# Reading an antibody interface on a deaminase domain

The target is a CMP/dCMP-type deaminase domain-containing protein: MDIFLNNLKKTRLSDEDAKLIQAAKETADKLHLEGIHEVASALRTSKKHIYTGIHTNANVGFADVCGEVAAMCHALAHGEREYEAIVAVWGDGKGRYELLSPCGRCRELIGDFSEETYVIVGSLDEPYKVKVSDLLPLKYHRLSKES

The starting antibody Fv, with heavy (HC) and light (LC) chains each numbered sequentially: VH: EVQLVQSGAEVKKPGASVKVSCKASGYTFTSYFMYWVRQAPGQGLEWIGEIEPSNGDANFNEKFKSRATLTVDTSTSTAYLELSSLRSEDTAVYYCARGALKTYWGQGTLVTVSS VL: DIQMTQSPSSLSASVGDRVTITCKASQNIYFLLAWFQQKPGKAPKGLIYSSNQLASGVPSRFSGSGSGTDFTLTISSLQPEDFATYYCQQALGFPYTFGQGTKVEIK

Structure prediction before any mutation:
């Protein structure tokens, strides 16, 4: 773990990335329901639009929906498929927040759209961004026709 | 425990260079940015720059960019600040600080520039 | 550069007083503000990160609030060890500028 983290290419945030984190924090506050809706995600598209989503805990864990998946589906519903950056933030509904790394399923899905998409990770006191391809080395790729 | 131990005080003449060291212990050196900050006597704090020890990438306050060099030696867990073309207004205490929470600072290195 | 302006520059207070220090940014810095305490002859010490997150080992009498351009450090009941100079610092963009400091003195 430490060796992998030591070799990770970290990029400092832009102004737009700070806005994105703020959008996720506001979404977590607005939609907070303890035990069910505590993690919000925000993504920025190549057209500079921001779409948000909320994590939903379900009775059966398979049915859980990550905030990142919700945000990506939100953008898709508006016809946008090209994403620049995505972030997830946990909130306790009481003014405390934590920056969250995407789970493995979300890394797969984000990477399926673009391996160049930035994921904002780290801590809220020292956030940084990394390309999603760096979070899922040797990602599975289906064989396409003739290569 | 995390410790940042800096090199001792230095007296320099105008036009010289100084190299301040900051030896880290108690944590994984390459996992955190290292920040450099200075404080002139009786004055506030001024950010000089930062370095990512894992790859040597540095960012600078533009005020210092032409004269400052940040380096690391990962084998000794030591960060270095070199400041060239010293002037009397560069007289200050120079601090290193570990990134992430910024709760760990070196003890400071007084650099005095006088003729 | 993003300018950080603290108020007041200094204040006198007694043990037990509630102390409030403000910090104003020249542009929106969202939540990206830290507070530091510095005693004479010592290195600074981090108190508050991300506007309102208390650093580990810092007493709960310290709190931070604000977002955007206006930020506040509050000490709810001043203790003898709290007489020091306090600095804010923005963490949005280079250079990571500090406020000019607020000296808290014993009355």
């Amino acid at each position: 773990m430490d060796i992998f983290l030591n070799n990770l290419k970290k990029t400092r945030l832009s102004d737009e990335d700070a806005k994105l984190i703020q959008a996720a924090k506001e979404t977590a506050d607005k939609l907070h329901l303890e035990g069910i809706h505590e993690v919000a995600s925000a993504l920025r598209t190549s057209k500079k639009h921001i779409y948000t989503g909320i994590h939903t805990n379900a009775n059966v864990g398979f049915a859980d929906v990550c905030g990142e998946v919700a945000a990506m589906c939100h953008a898709l519903a508006h016809g946008e498929r090209e994403y620049e950056a995505i972030v997830a933030v946990w909130g306790d509904g009481k003014g405390r927040y934590e920056l969250l790394s995407p789970c493995g399923r979300c890394r797969e899905l984000i990477g399926d759209f673009s391996e160049e998409t930035y994921v904002i990770v780290g801590s809220l006191d020292e956030p940084y961004k990394v390309k999603v391809s760096d979070l899922l080395p040797l990602k599975y790729h289906r064989l396409s026709k003739e290569s | 425990e995390v410790q940042l131990v800096q090199s001792g005080a230095e007296v320099k003449k105008p036009g010289a260079s100084v190299k301040v060291s900051c030896k880290a212990s108690g944590y994984t050196f390459t996992s955190y940015f290292m920040y450099w900050v200075r404080q002139a006597p009786g004055q506030g704090l001024e950010w000089i720059g930062e370095i990512e020890p894992s790859n040597g990438d540095a960012n600078f306050n533009e005020k210092f960019k032409s004269r400052a060099t940040l380096t690391v030696d990962t084998s000794t867990s030591t960060a270095y600040l070199e400041l060239s073309s010293l002037r009397s207004e560069d007289t200050a205490v120079y601090y290193c600080a570990r990134g992430a929470l910024k709760t760990y600072w070196g003890q400071g290195t007084l650099v005095t520039v006088s003729s | 550069d993003i300018q950080m302006t603290q108020s007041p520059s200094s204040l006198s207070a007694s043990v037990g007083d509630r102390v409030t220090i403000t910090c104003k940014a020249s542009q929106n810095i969202y939540f990206l503000l830290a507070w530091f305490q510095q005693k004479p002859g010592k290195a600074p010490k981090g108190l508050i990160y991300s506007s309102n997150q208390l650093a580990s080992g810092v007493p709960s009498r310290f709190s931070g609030s604000g977002s955007g351009t206006d930020f506040t450090l509050t000490i709810s009941s001043l203790q003898p060890e709290d007489f020091a100079t306090y600095y804010c610092q923005q963490a949005l963009g280079f250079p990571y500028t500090f406020g000019q400091g607020t000296k808290v003195e014993i009355k």

All structures and binding changes here are a model's predictions, not measurements.

## The heavy-chain loops beside target N6

Problem: HC S54 rests against target N6 and hydrogen-bonds to its backbone. Should HC S54->A be avoided?

Solution: Here, yes: predicted binding drops, and the starting design remains the incumbent, our best so far. The mutant cannot be placed reliably, so blaming the lost hydroxyl is only an inference.

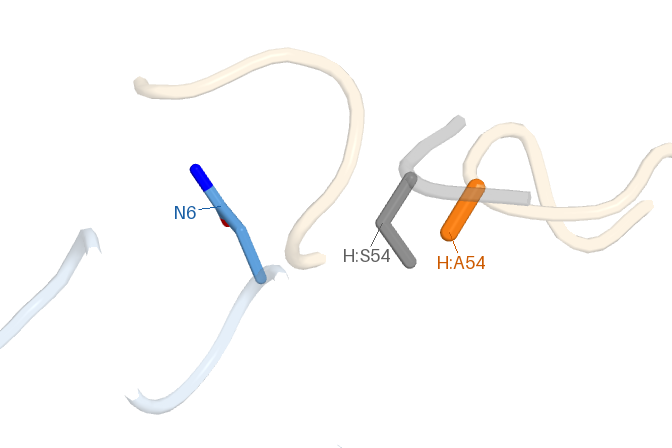
HC S54->A beside target N6, with the old side chain gray, the new one orange and the target's residues blue. Dashes in these pictures mark polar contacts in a single prediction; the text counts only contacts that most of the models share.

Problem: HC S31 hydrogen-bonds to target N6 and, through its backbone, K10; LC Y96 grazes target R12. How would you characterise HC S31->D with LC Y96->I?

Solution: Unfavourable: modelled binding suffers. With no dependable pose, we cannot single out either mutation.

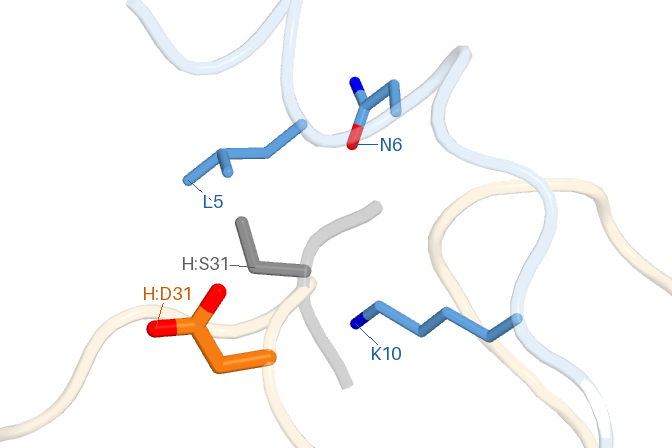
HC S31->D near target L5, N6 and K10.

## The target's D15–K19 helix and D125 loop

Problem: HC L101 contacts target D125 by packing and a backbone hydrogen bond; LC Y30 lies on target A18 and K19. Does HC L101->F with LC Y30->F give better affinity than the incumbent has?

Solution: No, predicted affinity is poorer. The binding geometry is uncertain, and so is the cause.

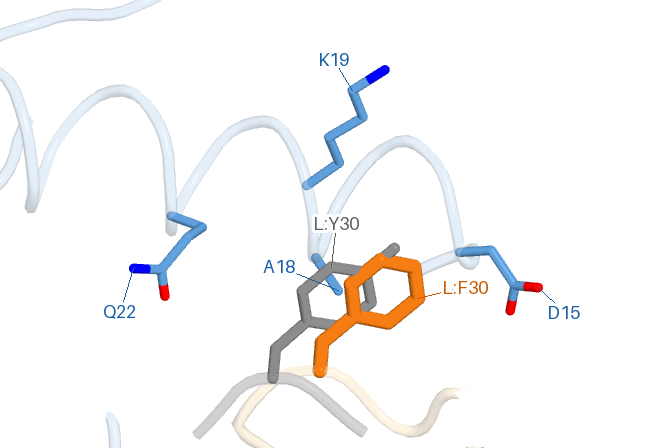
LC Y30->F beside target D15, A18, K19 and Q22.

Problem: LC Y30 covers target A18 and K19, and LC L92 meets target D15. Would LC Y30->L with LC L92->E make a stronger or weaker binder?

Solution: Weaker, the model says, without settling on a pose. Glutamate might repel target D15, but that mutation is never tested alone.

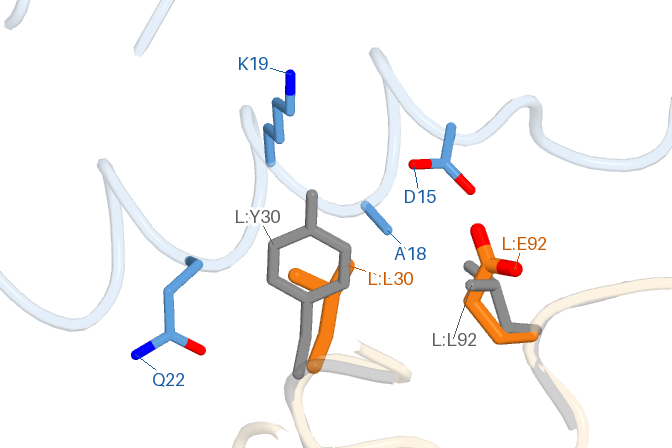
LC Y30->L and LC L92->E, overlaid on the earlier pose, with target D15, A18, K19 and Q22.

Problem: HC G99 brushes target E126, and LC N52 hydrogen-bonds to the backbone of target G95. Should HC G99->W with LC N52->Y be avoided?

Solution: Yes, computed binding falls. Both mutations add bulk, so crowding is plausible, though no trustworthy structure shows it.

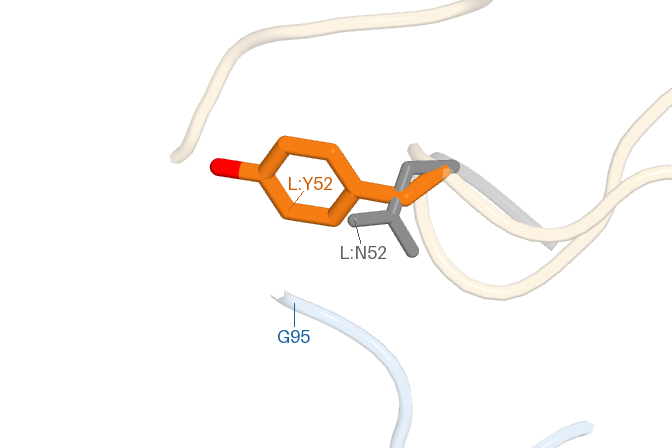
LC N52->Y, overlaid on the earlier pose, with target G95.

Problem: HC L101 sits on target D125, while LC L54 just reaches target R96. What is the effect of HC L101->Y with LC L54->I?

Solution: Unfavourable: predicted binding declines. The complex is too uncertain for contacts to explain why.

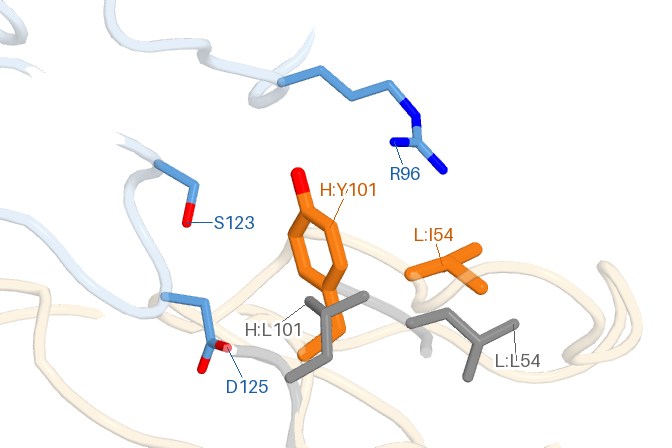
HC L101->Y and LC L54->I with target R96, S123 and D125.

## Around target K10 and R12

Problem: HC F33 leans on target R12, and framework residue LC Y49 on target D125. Does HC F33->W with LC Y49->L improve on the incumbent's affinity?

Solution: No, expected affinity is lower, and no convincing pose emerges. Resizing either aromatic residue may spoil its fit.

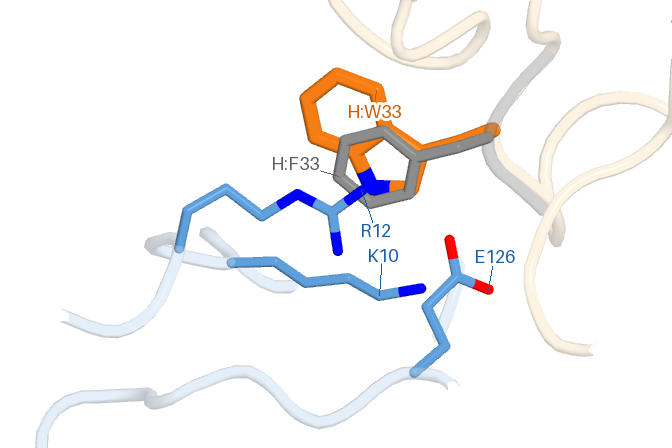
HC F33->W, overlaid on the earlier pose, with target K10, R12 and E126.

Problem: HC E52, in CDR-H2, lies against target K10. Would you expect HC E52->D to bind more strongly or more weakly?

Solution: Far more strongly, by prediction, and this mutant becomes the incumbent. HC D52 forms a salt bridge with target K10, which also gains packing from HC F33 and a hydrogen bond from HC S54. HC N55 bonds to the backbone of target L8, while HC T30, S31 and A100 give up contacts. Since the charge is unchanged, geometry is the likely reason: an acid shorter by one methylene seems to meet the lysine better.

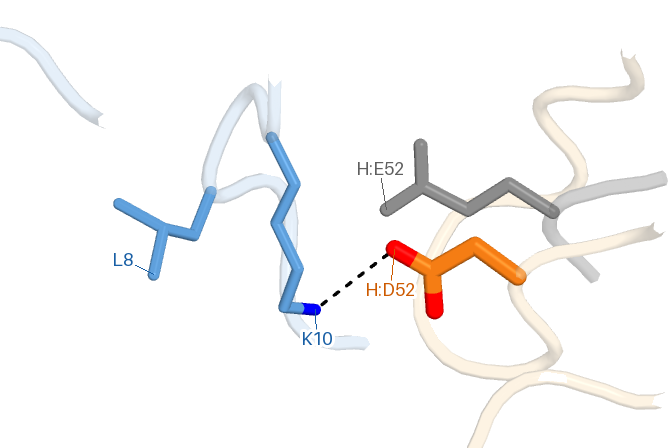
HC E52->D with target L8 and K10.

Problem: HC S54 now touches target N6 and hydrogen-bonds to K10; LC Y30 spans target D15, A18 and K19. Should HC S54->A with LC Y30->V be avoided?

Solution: Not necessarily: predicted binding is about the same, and the incumbent stays. Valine keeps those helix contacts, alanine skims target L5 and N6, and LC F31 and Y49 gain packing. Either the serine matters less than it did at the start, or valine offsets its loss.

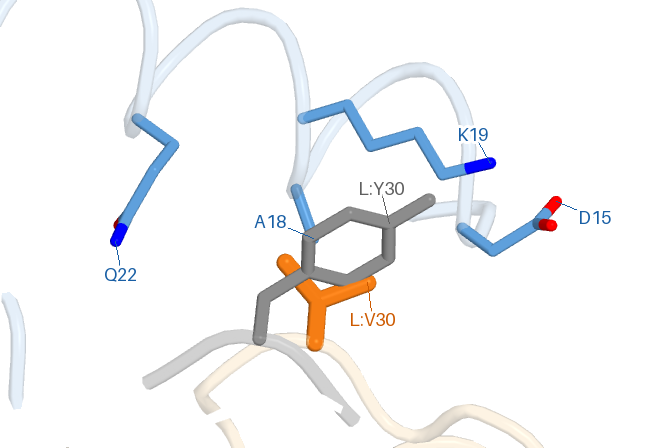
LC Y30->V beside target D15, A18, K19 and Q22.

Problem: HC D52 holds the salt bridge to target K10. How would you characterise HC D52->A?

Solution: Very unfavourable: modelled binding falls steeply, leaving no reliable pose. This lone mutation suggests that the carboxylate matters, and that merely shortening the side chain is not enough.

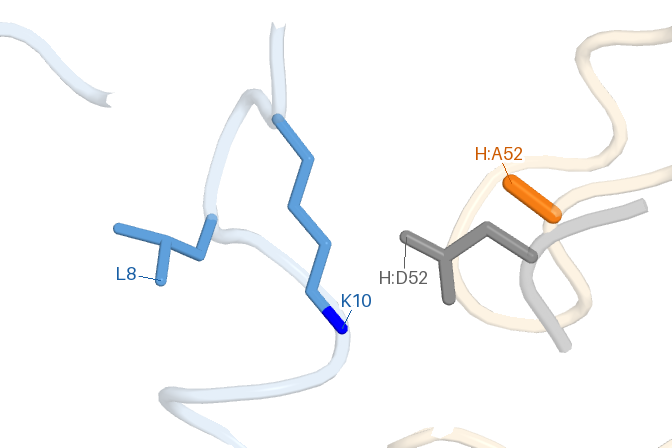
HC D52->A with target L8 and K10.

Problem: HC D57 forms a salt bridge with target K9, and HC A100 lightly touches target D125 and E126. Does HC D57->E with HC A100->T give better affinity?

Solution: No, predicted affinity is far poorer. A longer acid could misplace its charge, or branched threonine could crowd the target loop; the unresolved complex cannot tell us which, if either.

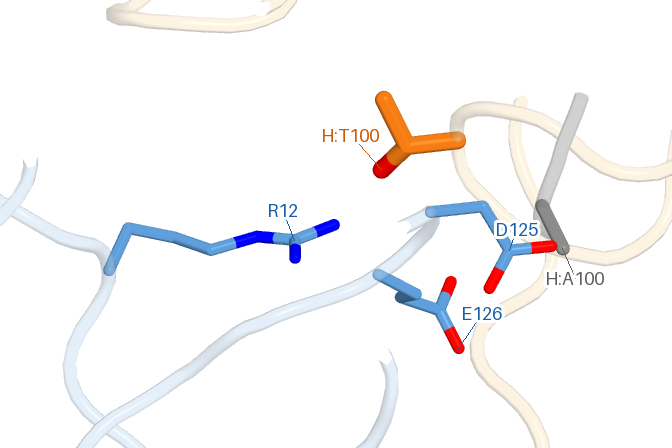
HC A100->T, overlaid on the earlier pose, with target R12, D125 and E126.

Problem: HC S54 contacts target N6 and K10, and LC S50 hydrogen-bonds to the backbone of target L124. Would HC S54->L with LC S50->E be stronger or weaker?

Solution: Much weaker in the model, with no credible placement. Perhaps one or both serine sites lack room for a larger residue.

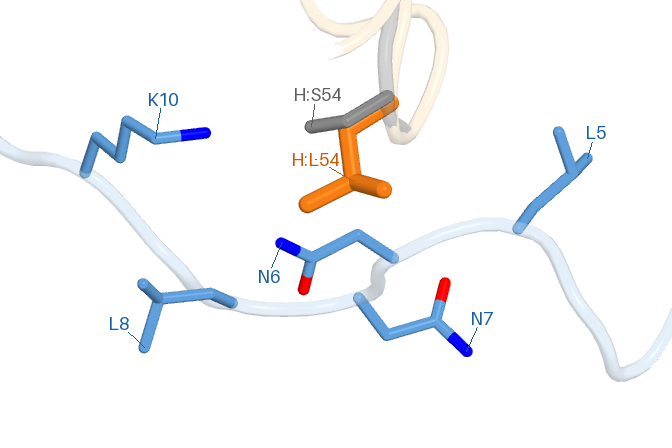
HC S54->L, overlaid on the earlier pose, with target L5, N6, N7, L8 and K10.

## The CDR3 loops and their neighbours

Problem: In the incumbent, HC L101 only grazes target D125, and LC G93 makes no lasting target contact. Should HC L101->Q with LC G93->Y be avoided?

Solution: No, the pair boosts predicted binding and is carried forward. HC Q101 nestles against target D125 and hydrogen-bonds to the backbones of L124 and D125, while LC Y93 meets target D15. HC F33 also gains a backbone hydrogen bond to target E126. An amide can pair with exposed backbone as leucine's side chain cannot, which may help, but either mutation could supply the gain.

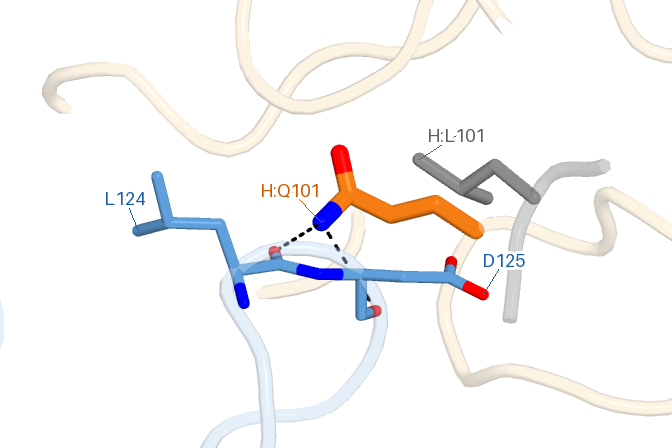
HC L101->Q with target L124 and D125.

Problem: HC F33 now contacts target K10, R12 and E126, while HC T103 brushes target D125. What is the effect of HC F33->R with HC T103->Y?

Solution: Unfavourable: computed binding suffers. Arginine keeps only the packing on target E126, tyrosine finds no steady partner, and HC E50 loses its salt bridge to target R12. A positive charge probably sits poorly beside target K10 and R12, though the tyrosine may contribute.

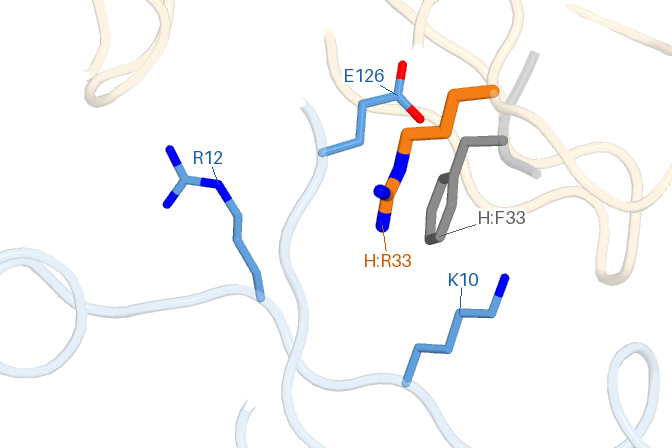
HC F33->R with target K10, R12 and E126.

Problem: HC D52 pairs with target K10, and HC Q101 bonds to the backbones of target L124 and D125. Does HC D52->F with HC Q101->R beat the incumbent's affinity?

Solution: No, expected affinity is far poorer. Phenylalanine touches target K10 without a salt bridge, and arginine retains only a backbone hydrogen bond to target D125. These losses apparently outweigh new hydrogen bonds from LC S50 and Y93.

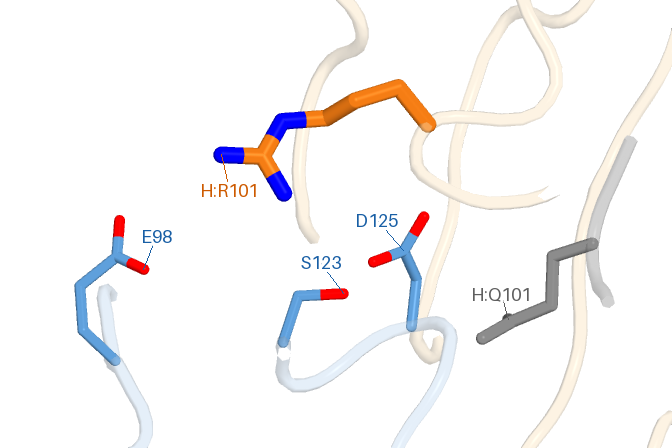
HC Q101->R, with the old binder overlaid on the new pose, near target E98, S123 and D125.

## The CDR1 loops and the rim

Problem: LC Y30 lies along target D15, A18 and K19, and LC F94 against target R12. Would LC Y30->V with LC F94->L make a stronger or weaker binder?

Solution: Stronger, the model predicts, and this mutant becomes the incumbent. Both smaller residues keep the same partners; HC A100 regains a backbone hydrogen bond to target E126, and LC L92 loses contact with target A18. These contacts do not clearly explain the gain, and neither mutation is tested alone.

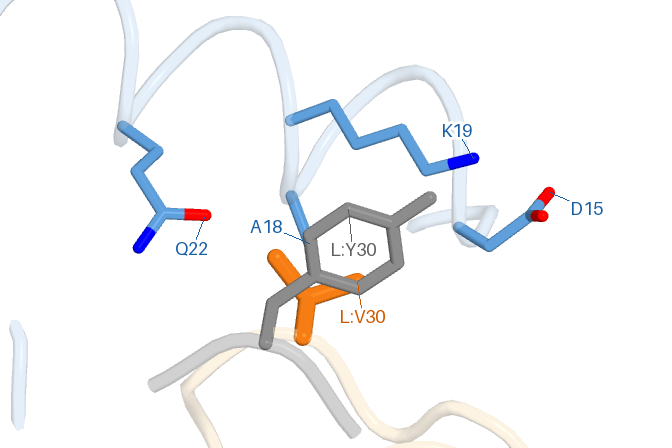
LC Y30->V with target D15, A18, K19 and Q22.

Problem: HC Y32 makes glancing contact with target E126, as LC N28 does with target K19. Should HC Y32->F with LC N28->R be avoided?

Solution: Yes, predicted binding drops sharply and the pose becomes unreliable. Arginine might repel target K19, but such slight contacts hardly explain so large a loss.

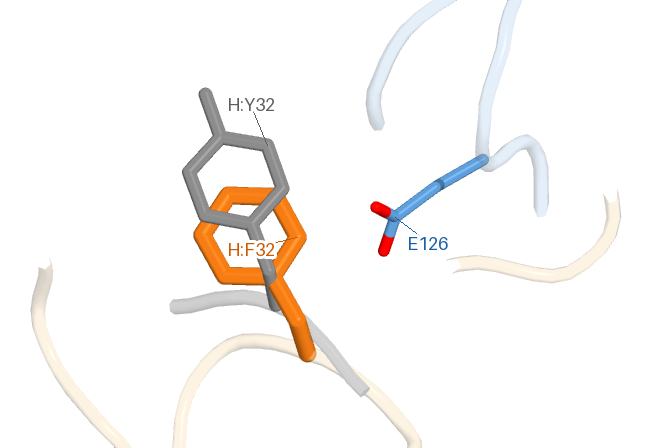
HC Y32->F beside target E126.

## What this target wants

The best design carries HC E52->D and L101->Q with LC Y30->V, G93->Y and F94->L. Its interface is confidently modelled, and its predicted binding is far better than the starting design's.

Its sequence: VH: EVQLVQSGAEVKKPGASVKVSCKASGYTFTSYFMYWVRQAPGQGLEWIGEIDPSNGDANFNEKFKSRATLTVDTSTSTAYLELSSLRSEDTAVYYCARGAQKTYWGQGTLVTVSS VL: DIQMTQSPSSLSASVGDRVTITCKASQNIVFLLAWFQQKPGKAPKGLIYSSNQLASGVPSRFSGSGSGTDFTLTISSLQPEDFATYYCQQALYLPYTFGQGTKVEIK

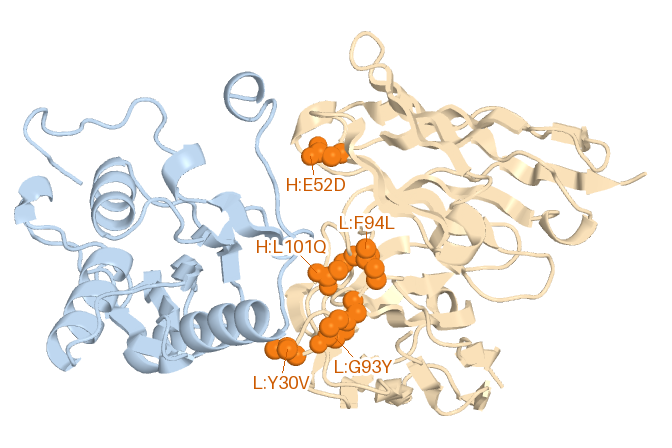
The final complex, with the target pale blue, the binder pale orange and the side chains that differ from the start as orange spheres.

The predictions favour acids facing the target's basic loop: HC D52 for target K10 and HC E50 for target R12. Aspartate at HC 52 is the clearest lesson, since single mutations put it well above both glutamate and alanine.

At the target's L124–E126 loop, they favour neutral hydrogen-bonding residues, namely HC Q101, HC Y35, HC T103 and LC S50, supported by aromatic packing from HC F33 and LC Y49. Hydrophobic LC V30, F31 and L92 cover the target helix from D15 to Q22, and LC L94 lies against target R12.

They disfavour removing the acid at HC 52. On the less direct evidence of paired mutations, they also discourage arginine at HC 33, aromatics or arginine at HC 101, and extra bulk at HC 54, HC 99, HC 100 or LC 50. Even lightly contacting positions, such as HC 32 and LC 28, should not be assumed free to change.